# Substitutions in a minibinder against a Micrarchaeota DNA-binding protein

The target is a double-stranded DNA-binding domain protein from Candidatus Micrarchaeota.

Target sequence: MSEEEELEQIKKKKLEAKKANEQLKATLRVALEEGAYNRIMNVAVANEELYLTAAKNVLVYYKRTGRKMNEVDLLSLLRAIKEQTETKTTITFHKK

Starting binder sequence: SVEELLLENFSEEERAFLRSVAKPAAIIVEMMFEVEGSESPEAKEEGKAIYELIMDVGIEQIREARRAAAAQ

Folding the sequences together gives this model.
């Protein structure tokens, strides 16, 4: 693969990622109350993995129920995700 | 849904817009399921639901544009 082809693929991938991020934000704005939306946008800046996991659960919930999550609901979800991750880590180090 | 998109009487410009949403939708689903692995039946069903929701939002974006045009 030539250097020119590599640069074109990088540019294409970056543009596709930008479009995907924009569409994800638009979709989350429909699925979340305003306070929750602002909260998850802060998560996106701080922790991409937590953001994507939370966003997945928000969209599945909205698709199944037709209800927007508010900020309280989102915080409960974020806590549950973190507890699940910490429990797996604790179990891994539970050997003595 | 994608099926409703195909059956609805959209203009060619509106159909082009919805086709342009489909690639971002697939990318979003792929990103979300890289974290946990995408091979389980549950993950595939959740991916389908998310894809459909993103396309439904695309349809609503068209409806909002139609309303904005009608309000002029």
């Amino acid at each position: 693969m030539s250097e020119e082809e590599e640069l074109e693929q990088i540019k294409k991938k970056k543009l596709e990622a930008k479009k995907a991020n924009e569409q994800l934000k638009a979709t989350l704005r429909v699925a979340l109350e305003e306070g929750a939306y602002n909260r998850i946008m802060n998560v996106a800046v701080a922790n991409e993995e937590l953001y994507l996991t939370a966003a997945k659960n928000v969209l599945v919930y909205y698709k199944r129920t037709g209800r927007k999550m508010n900020e309280v609901d989102l915080l409960s979800l974020l806590r549950a995700i973190k507890e699940q991750t910490e429990t797996k880590t604790t179990i891994t180090f539970h050997k003595k | 849904s994608v099926e409703e998109l195909l059956l609805e009487n959209f203009s060619e410009e509106e159909r082009a817009f919805l086709r342009s949403v489909a690639k971002p939708a697939a990318i979003i689903v792929e990103m979300m399921f890289e974290v946990e692995g995408s091979e389980s039946p549950e993950a595939k069903e959740e991916g389908k639901a998310i894809y459909e929701l993103i396309m439904d939002v695309g349809i609503e974006q068209i409806r909002e544009a139609r309303r904005a045009a009608a309000a002029q």

Every structure and change in binding described here is computed, not measured.

Variant 1. The predicted effect of E46M with L53V on binding is about null, so the starting design remains the parent. Binder Met46 keeps target Val60 and adds Lys56, while the shorter Val53 gives up target Thr27 and Leu59 but picks up Lys63. Gains and losses may offset each other.

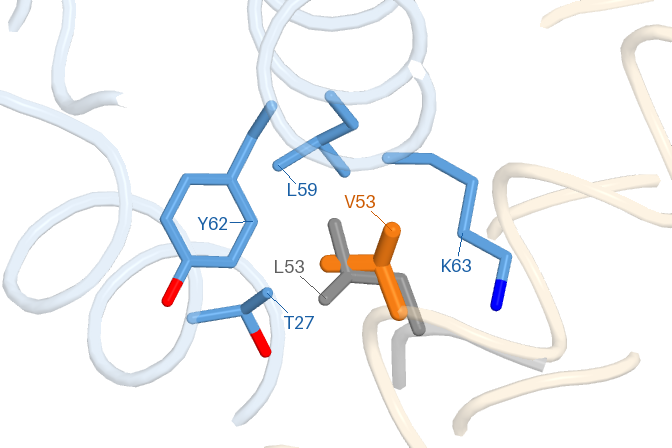
L53V beside target Thr27, Leu59, Tyr62 and Lys63, with the old side chain gray, the new one orange and target residues blue. Here and below, any dashes link polar atoms that lie close in one sampled model; the text counts only contacts that most of the models share.

Variant 2. With F33M and E39D, predicted binding goes up, and this becomes the parent. Binder Phe33 lies against target Lys56, whereas Met33 makes no lasting contact, and neither does loop residue 39 in either form. The contacts do not explain the gain.

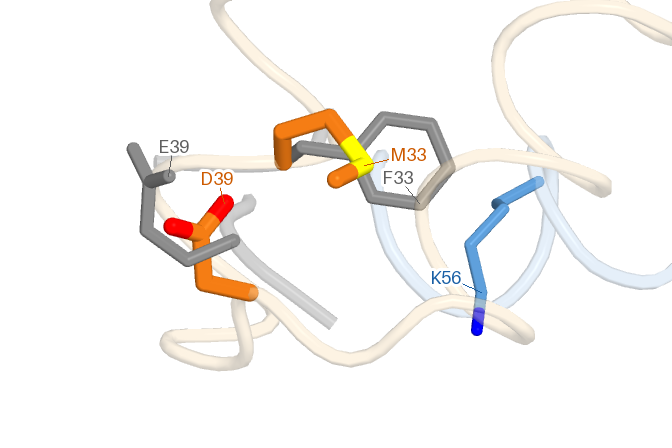
F33M and E39D, with target Lys56.

Variant 3. Given V21K and M31F, modelled binding drops, and both are discarded. Binder Lys21 replaces packing against target Gln23 with a hydrogen bond, Phe31 loses methionine's light touch on target Asn21 and Leu52, and binder Val57 leaves target Thr27. One hydrogen bond may not repay the lost packing.

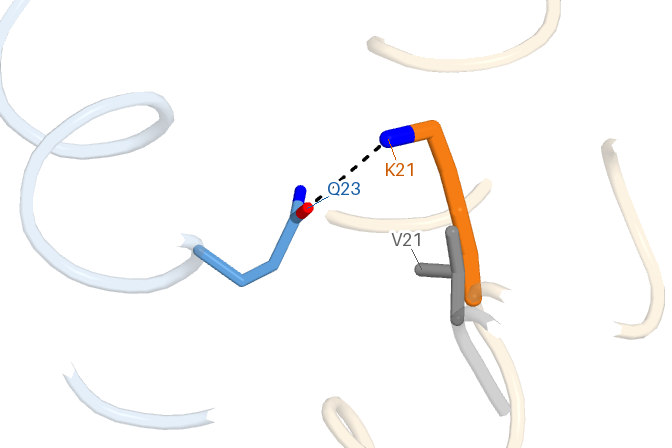
V21K beside target Gln23.

Variant 4. K23N with I50E seems to hurt predicted binding badly, leaving no reliable bound arrangement. In the parent, which stays, binder Lys23 forms a salt bridge with target Glu16, and Ile50 rests against target Lys56, Leu59 and Val60. Burying a carboxylate there is probably costly, though removing the salt bridge may contribute.

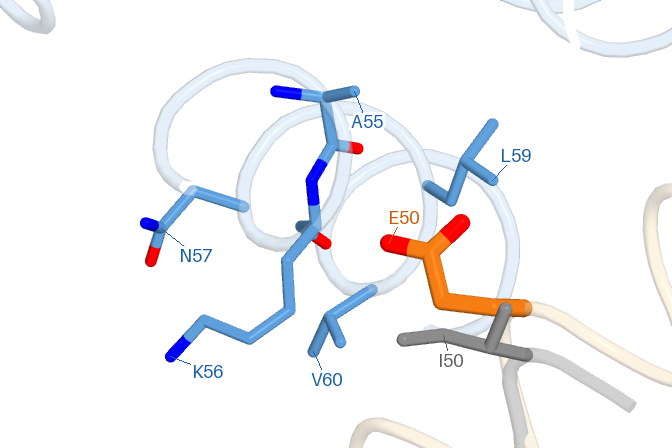
I50E laid onto the parent's pose, near target Lys56, Leu59 and Val60.

Variant 5. V35L with E46R is flagged for a large predicted affinity loss and is dropped. The binder cannot be placed with confidence. The parent's Val35 contacts target Glu49 and Leu52, and its Glu46 pairs with target Lys56. Leucine's shape or arginine's bulky charged group could interfere, but the cause is unresolved.

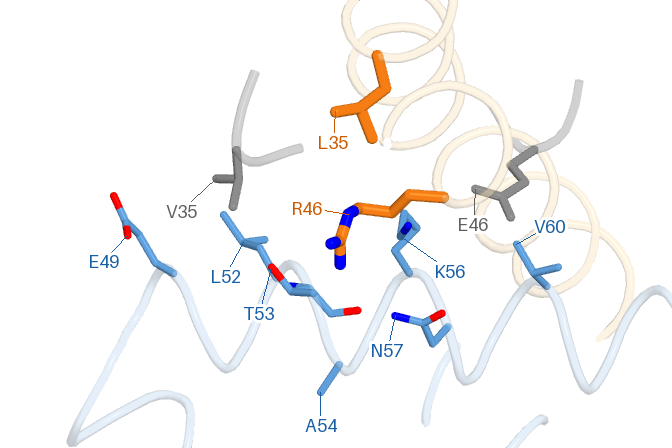
V35L and E46R laid onto the parent's pose, near target Glu49, Leu52, Lys56 and Val60.

Variant 6. What I27Y with E46L does to computed binding is reduce it sharply, so the parent stands. Binder Tyr27 loses isoleucine's packing against target Glu16 and Ala20, and neighboring Ile28 leaves target Gln23. Binder Leu46 keeps target Val60 but cannot pair with Lys56. The ring may fit poorly at 27, although neither substitution is isolated.

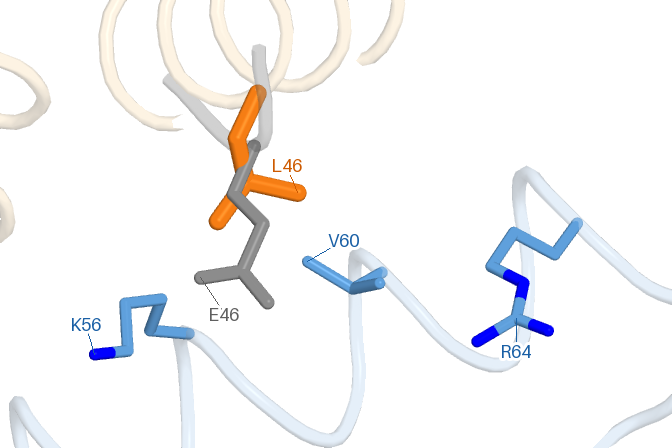
E46L beside target Lys56, Val60 and Arg64.

Variant 7. For P24S with V57Y, the predicted effect is favorable, and both are carried forward. Binder Ser24 keeps target Ala20 and trades Lys19 for Gln23, which binder Val21 releases. Binder Tyr57 keeps target Val30 and trades Thr27 for Ala26. Replacing proline may relax the binder's second helix, but either substitution could be responsible.

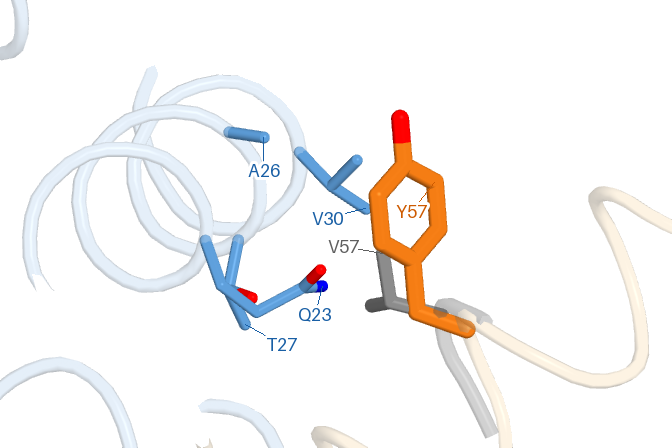
V57Y beside target Gln23, Ala26, Thr27 and Val30.

Variant 8. With V35Y and I50Q, expected binding goes down steeply, and neither is kept. Binder Tyr35 retains target Glu49 and Leu52 and adds a hydrogen bond to Glu48. Binder Gln50, however, loses target Leu59 and Val60, while binder Ile28 and Ile54 leave target Gln23. Together with variant 4, this suggests that polar groups suit position 50 poorly.

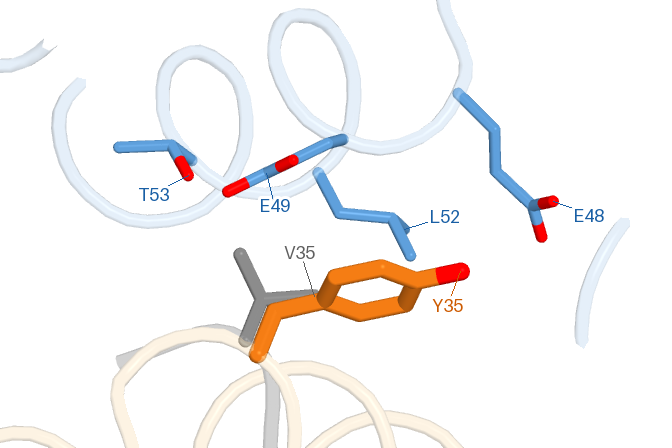
V35Y beside target Glu48, Glu49, Leu52 and Thr53.

Variant 9. Given I28M and V35T, predicted binding falls far below the parent's. Binder Met28 preserves contact with target Ala20, Gln23 and Leu24, but Thr35 only grazes target Glu49, Leu52 and Thr53, and binder Ile54 loses target Thr27. Threonine replaces a valine methyl with a hydroxyl, plausibly weakening nonpolar packing. Both are dropped.

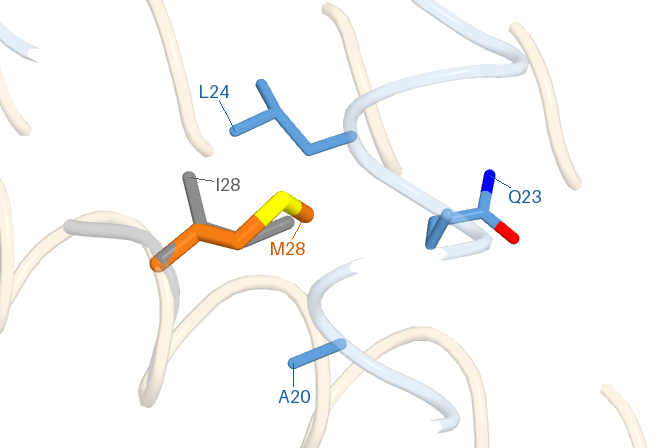
I28M beside target Ala20, Gln23 and Leu24.

Variant 10. E4A with L53F seems binding-neutral in the model, and the parent stays. Binder residue 4 has no stable target contact either way. Binder Phe53 keeps all of leucine's partners and adds target Val30, while Ile54 loses target Thr27. There appears to be room for a ring, without net benefit.

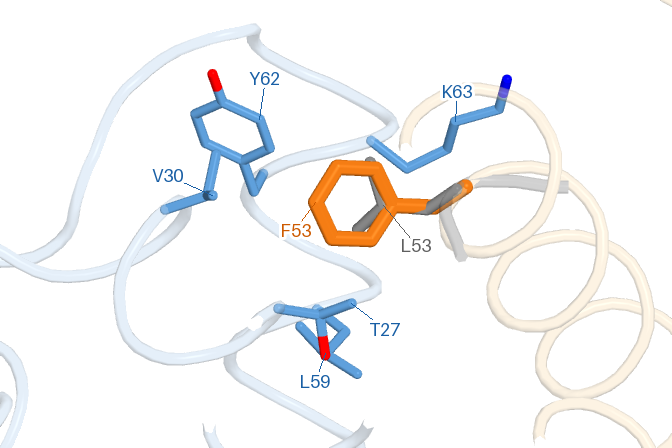
L53F among target Thr27, Val30, Leu59, Tyr62 and Lys63.

Variant 11. A49K with L53R signals a large predicted affinity loss, with no dependable placement, and is set aside. The parent's Leu53 sits among target Thr27, Leu59, Tyr62 and Lys63, and its Ala49 brushes that lysine. The added positive charges may repel target Lys63 and disrupt a largely nonpolar patch.

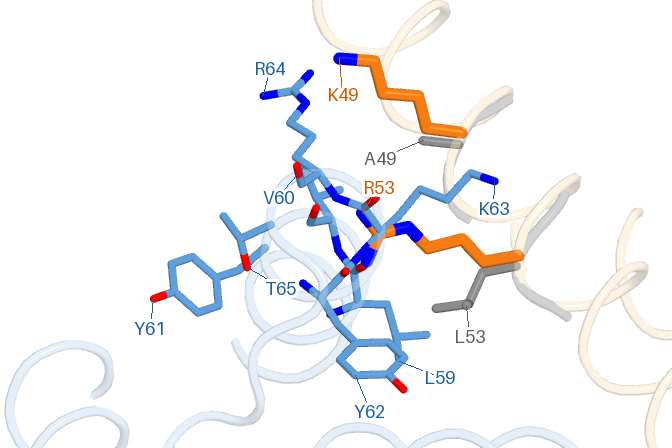
A49K and L53R laid onto the parent's pose, near target Leu59, Tyr62, Lys63 and Arg64.

Variant 12. The computed effect of S24N with E52D is essentially null, leaving the parent in place. Binder Asn24 adds target Lys19 to Ala20 and Gln23. The shorter binder Asp52 loses the salt bridge to target Lys63, which suggests that this pairing is dispensable.

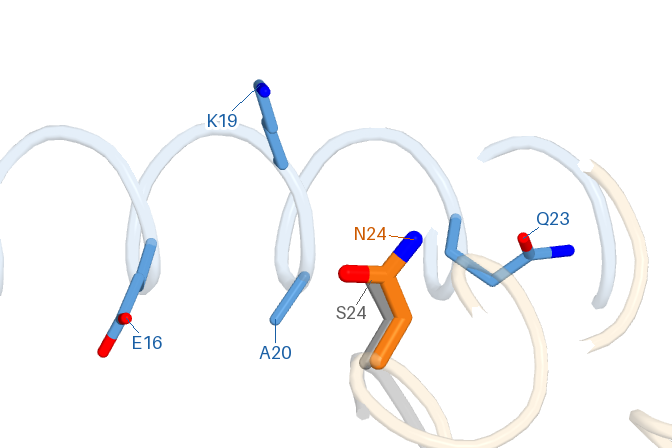
S24N beside target Glu16, Lys19, Ala20 and Gln23.

Variant 13. With S24A and A49I, predicted binding stays put, as does the parent. Binder Ala24 still meets target Ala20 and Gln23, so the serine hydroxyl seems inessential. Binder Ile49 reaches target Val60 and Lys63, but Ile54 loses target Gln23, and the extra bulk brings no evident advantage.

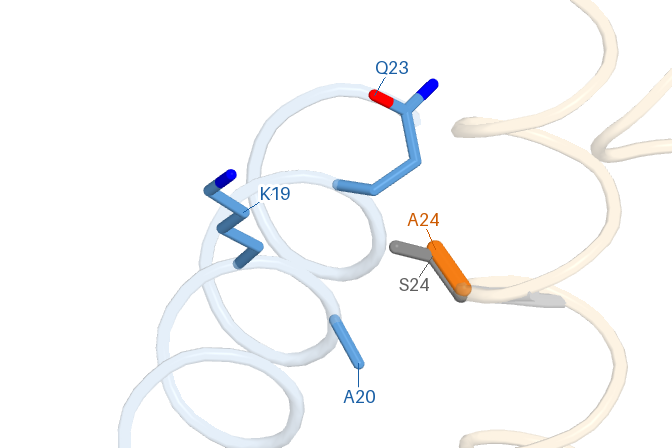
S24A beside target Lys19, Ala20 and Gln23.

Variant 14. Given A49S and Y57P, modelled binding drops heavily, no credible complex emerges, and both are rejected. The parent's Tyr57 covers target Ala26 and Val30, while its Ala49 only skims target Lys63. Proline is the likelier cause, since it lacks the backbone hydrogen-bond donor that supports the binder's third helix.

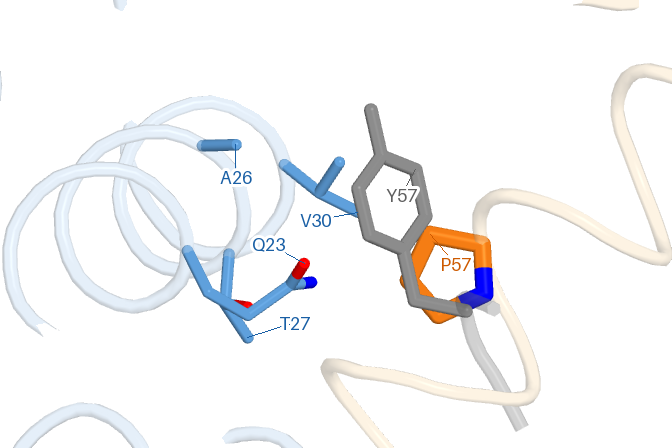
Y57P laid onto the parent's pose, near target Gln23, Ala26, Thr27 and Val30.

Variant 15. M32F with V35M looks neutral for predicted binding, and neither is adopted. Binder Phe32 keeps target Leu24, Ala55 and Lys56 and adds Leu52. Binder Met35 holds target Leu52 while exchanging Glu49 for Thr53. This patch apparently accepts more than one nonpolar combination.

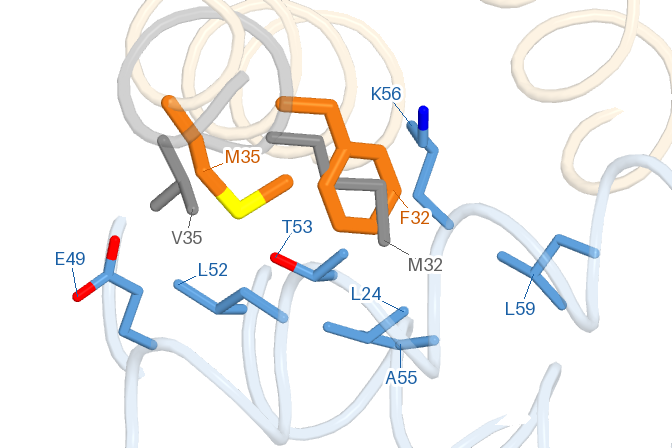
M32F and V35M near target Leu24, Glu49, Leu52, Thr53, Ala55 and Lys56.

Variant 16. I50V with Y57V is flagged for a predicted affinity gain and becomes the parent. Binder Val50 keeps target Leu59 but releases Lys56 and Val60, and the restored Val57 returns to target Thr27 and Val30. Target Gln23 leaves binder Ile28 and Ile54, meets Val21 and hydrogen-bonds to Gln61. Smaller side chains may let the helices settle better, though neither can be credited alone.

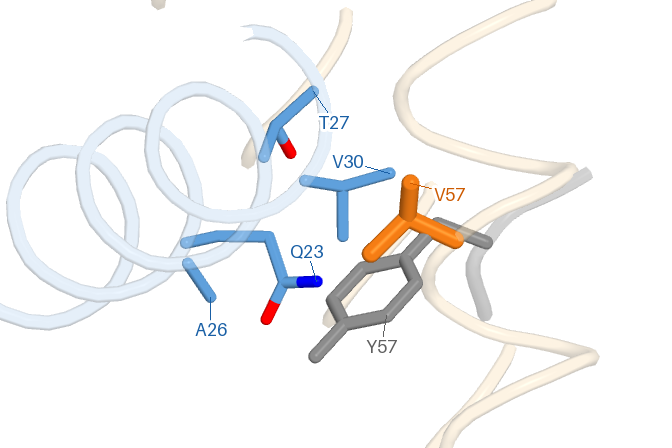
Y57V beside target Gln23, Ala26, Thr27 and Val30.

Variant 17. What E46H with L53V does to expected binding is essentially nothing, so the parent holds. Binder His46 keeps target Val60 without the Lys56 salt bridge, Val53 loses target Thr27 and Leu59, and Asp56 no longer pairs with target Lys63. New packing by binder Met32, Val50 and Glu52 may compensate.

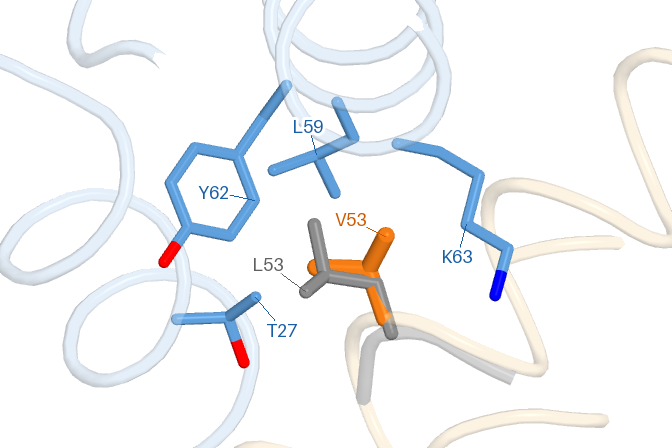
L53V beside target Thr27, Leu59, Tyr62 and Lys63.

Variant 18. For I28M with E46K, the predicted effect is about null, and neither is retained. Binder Met28 keeps target Ala20 and Leu24, while Lys46 keeps target Val60 but forfeits the Lys56 salt bridge. Although the parents differ, this points toward V35T in variant 9 and argues against charge reversal alone explaining variant 5.

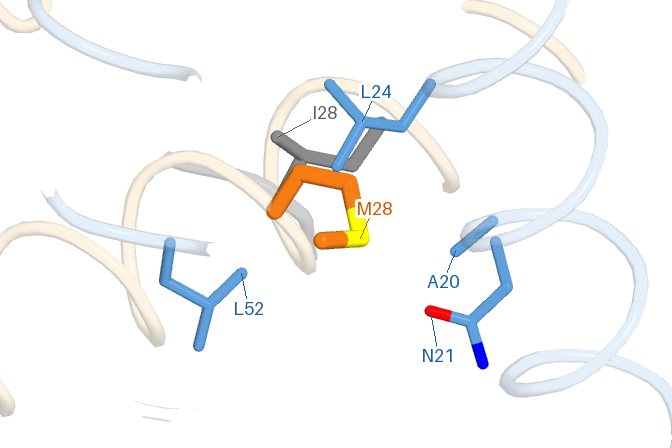
I28M beside target Ala20, Asn21, Leu24 and Leu52.

Variant 19. With V35I and E46D, computed binding stays level, and the parent is unchanged. Binder Ile35 preserves valine's contacts with target Glu49 and Leu52, though Met32 loses target Leu24. Binder Asp46 shifts the salt bridge from target Lys56 to Arg64. Both substitutions conserve their chemistry, which may explain the tolerance.

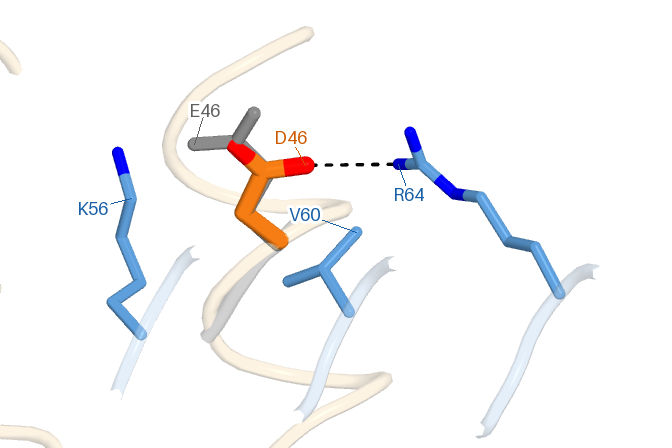
E46D beside target Lys56, Val60 and Arg64.

The best design is variant 16, which carries P24S, F33M, E39D and I50V. Its predicted binding is far better than the starting design's, and its interface is modelled with confidence.

Final binder sequence: SVEELLLENFSEEERAFLRSVAKSAAIIVEMMMEVEGSDSPEAKEEGKAVYELIMDVGIEQIREARRAAAAQ

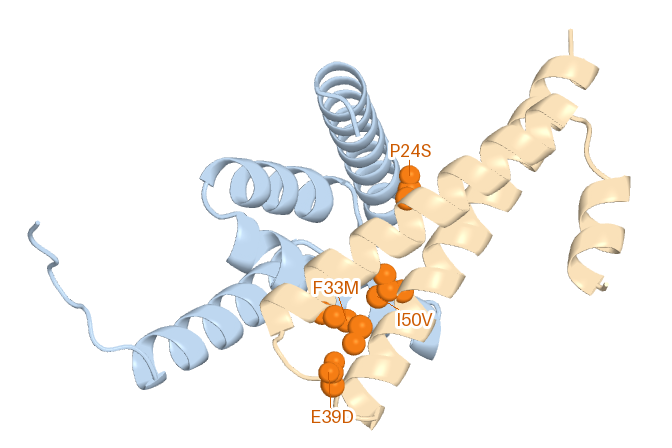
The final complex, with the target pale blue, the binder pale orange and side chains that differ from the start as orange spheres.

The predictions favor a mostly nonpolar face built from two binder helices. On the second helix, Ile27 and Ile28 cover target Glu16, Ala20 and Leu24, while Met31, Met32 and Val35 extend the packing around target Leu52 and Ala55. Binder Ser24 hydrogen-bonds to the backbone of target Ala20, though alanine and asparagine also appear acceptable. On the third helix, the favored side chains are a compact hydrophobe at 50 against target Leu59, a nonpolar residue at 53 against target Tyr62, and valine at 57 against target Thr27 and Val30.

Around this face, binder Glu36, Glu46 and Asp56 pair with target Lys56 or Lys63, but the bridges from 46 and 56 look replaceable, and extra contacts alone do not reliably improve predicted binding. The predictions disfavor polar or charged residues at binder position 50, positive charges at 49 and 53 together, tyrosine at 27 and proline at 57. Position 35 needs care: isoleucine and methionine appear tolerated, whereas leucine, threonine and tyrosine occur only in variants with large predicted losses. Each of these preferences is inferred from paired substitutions.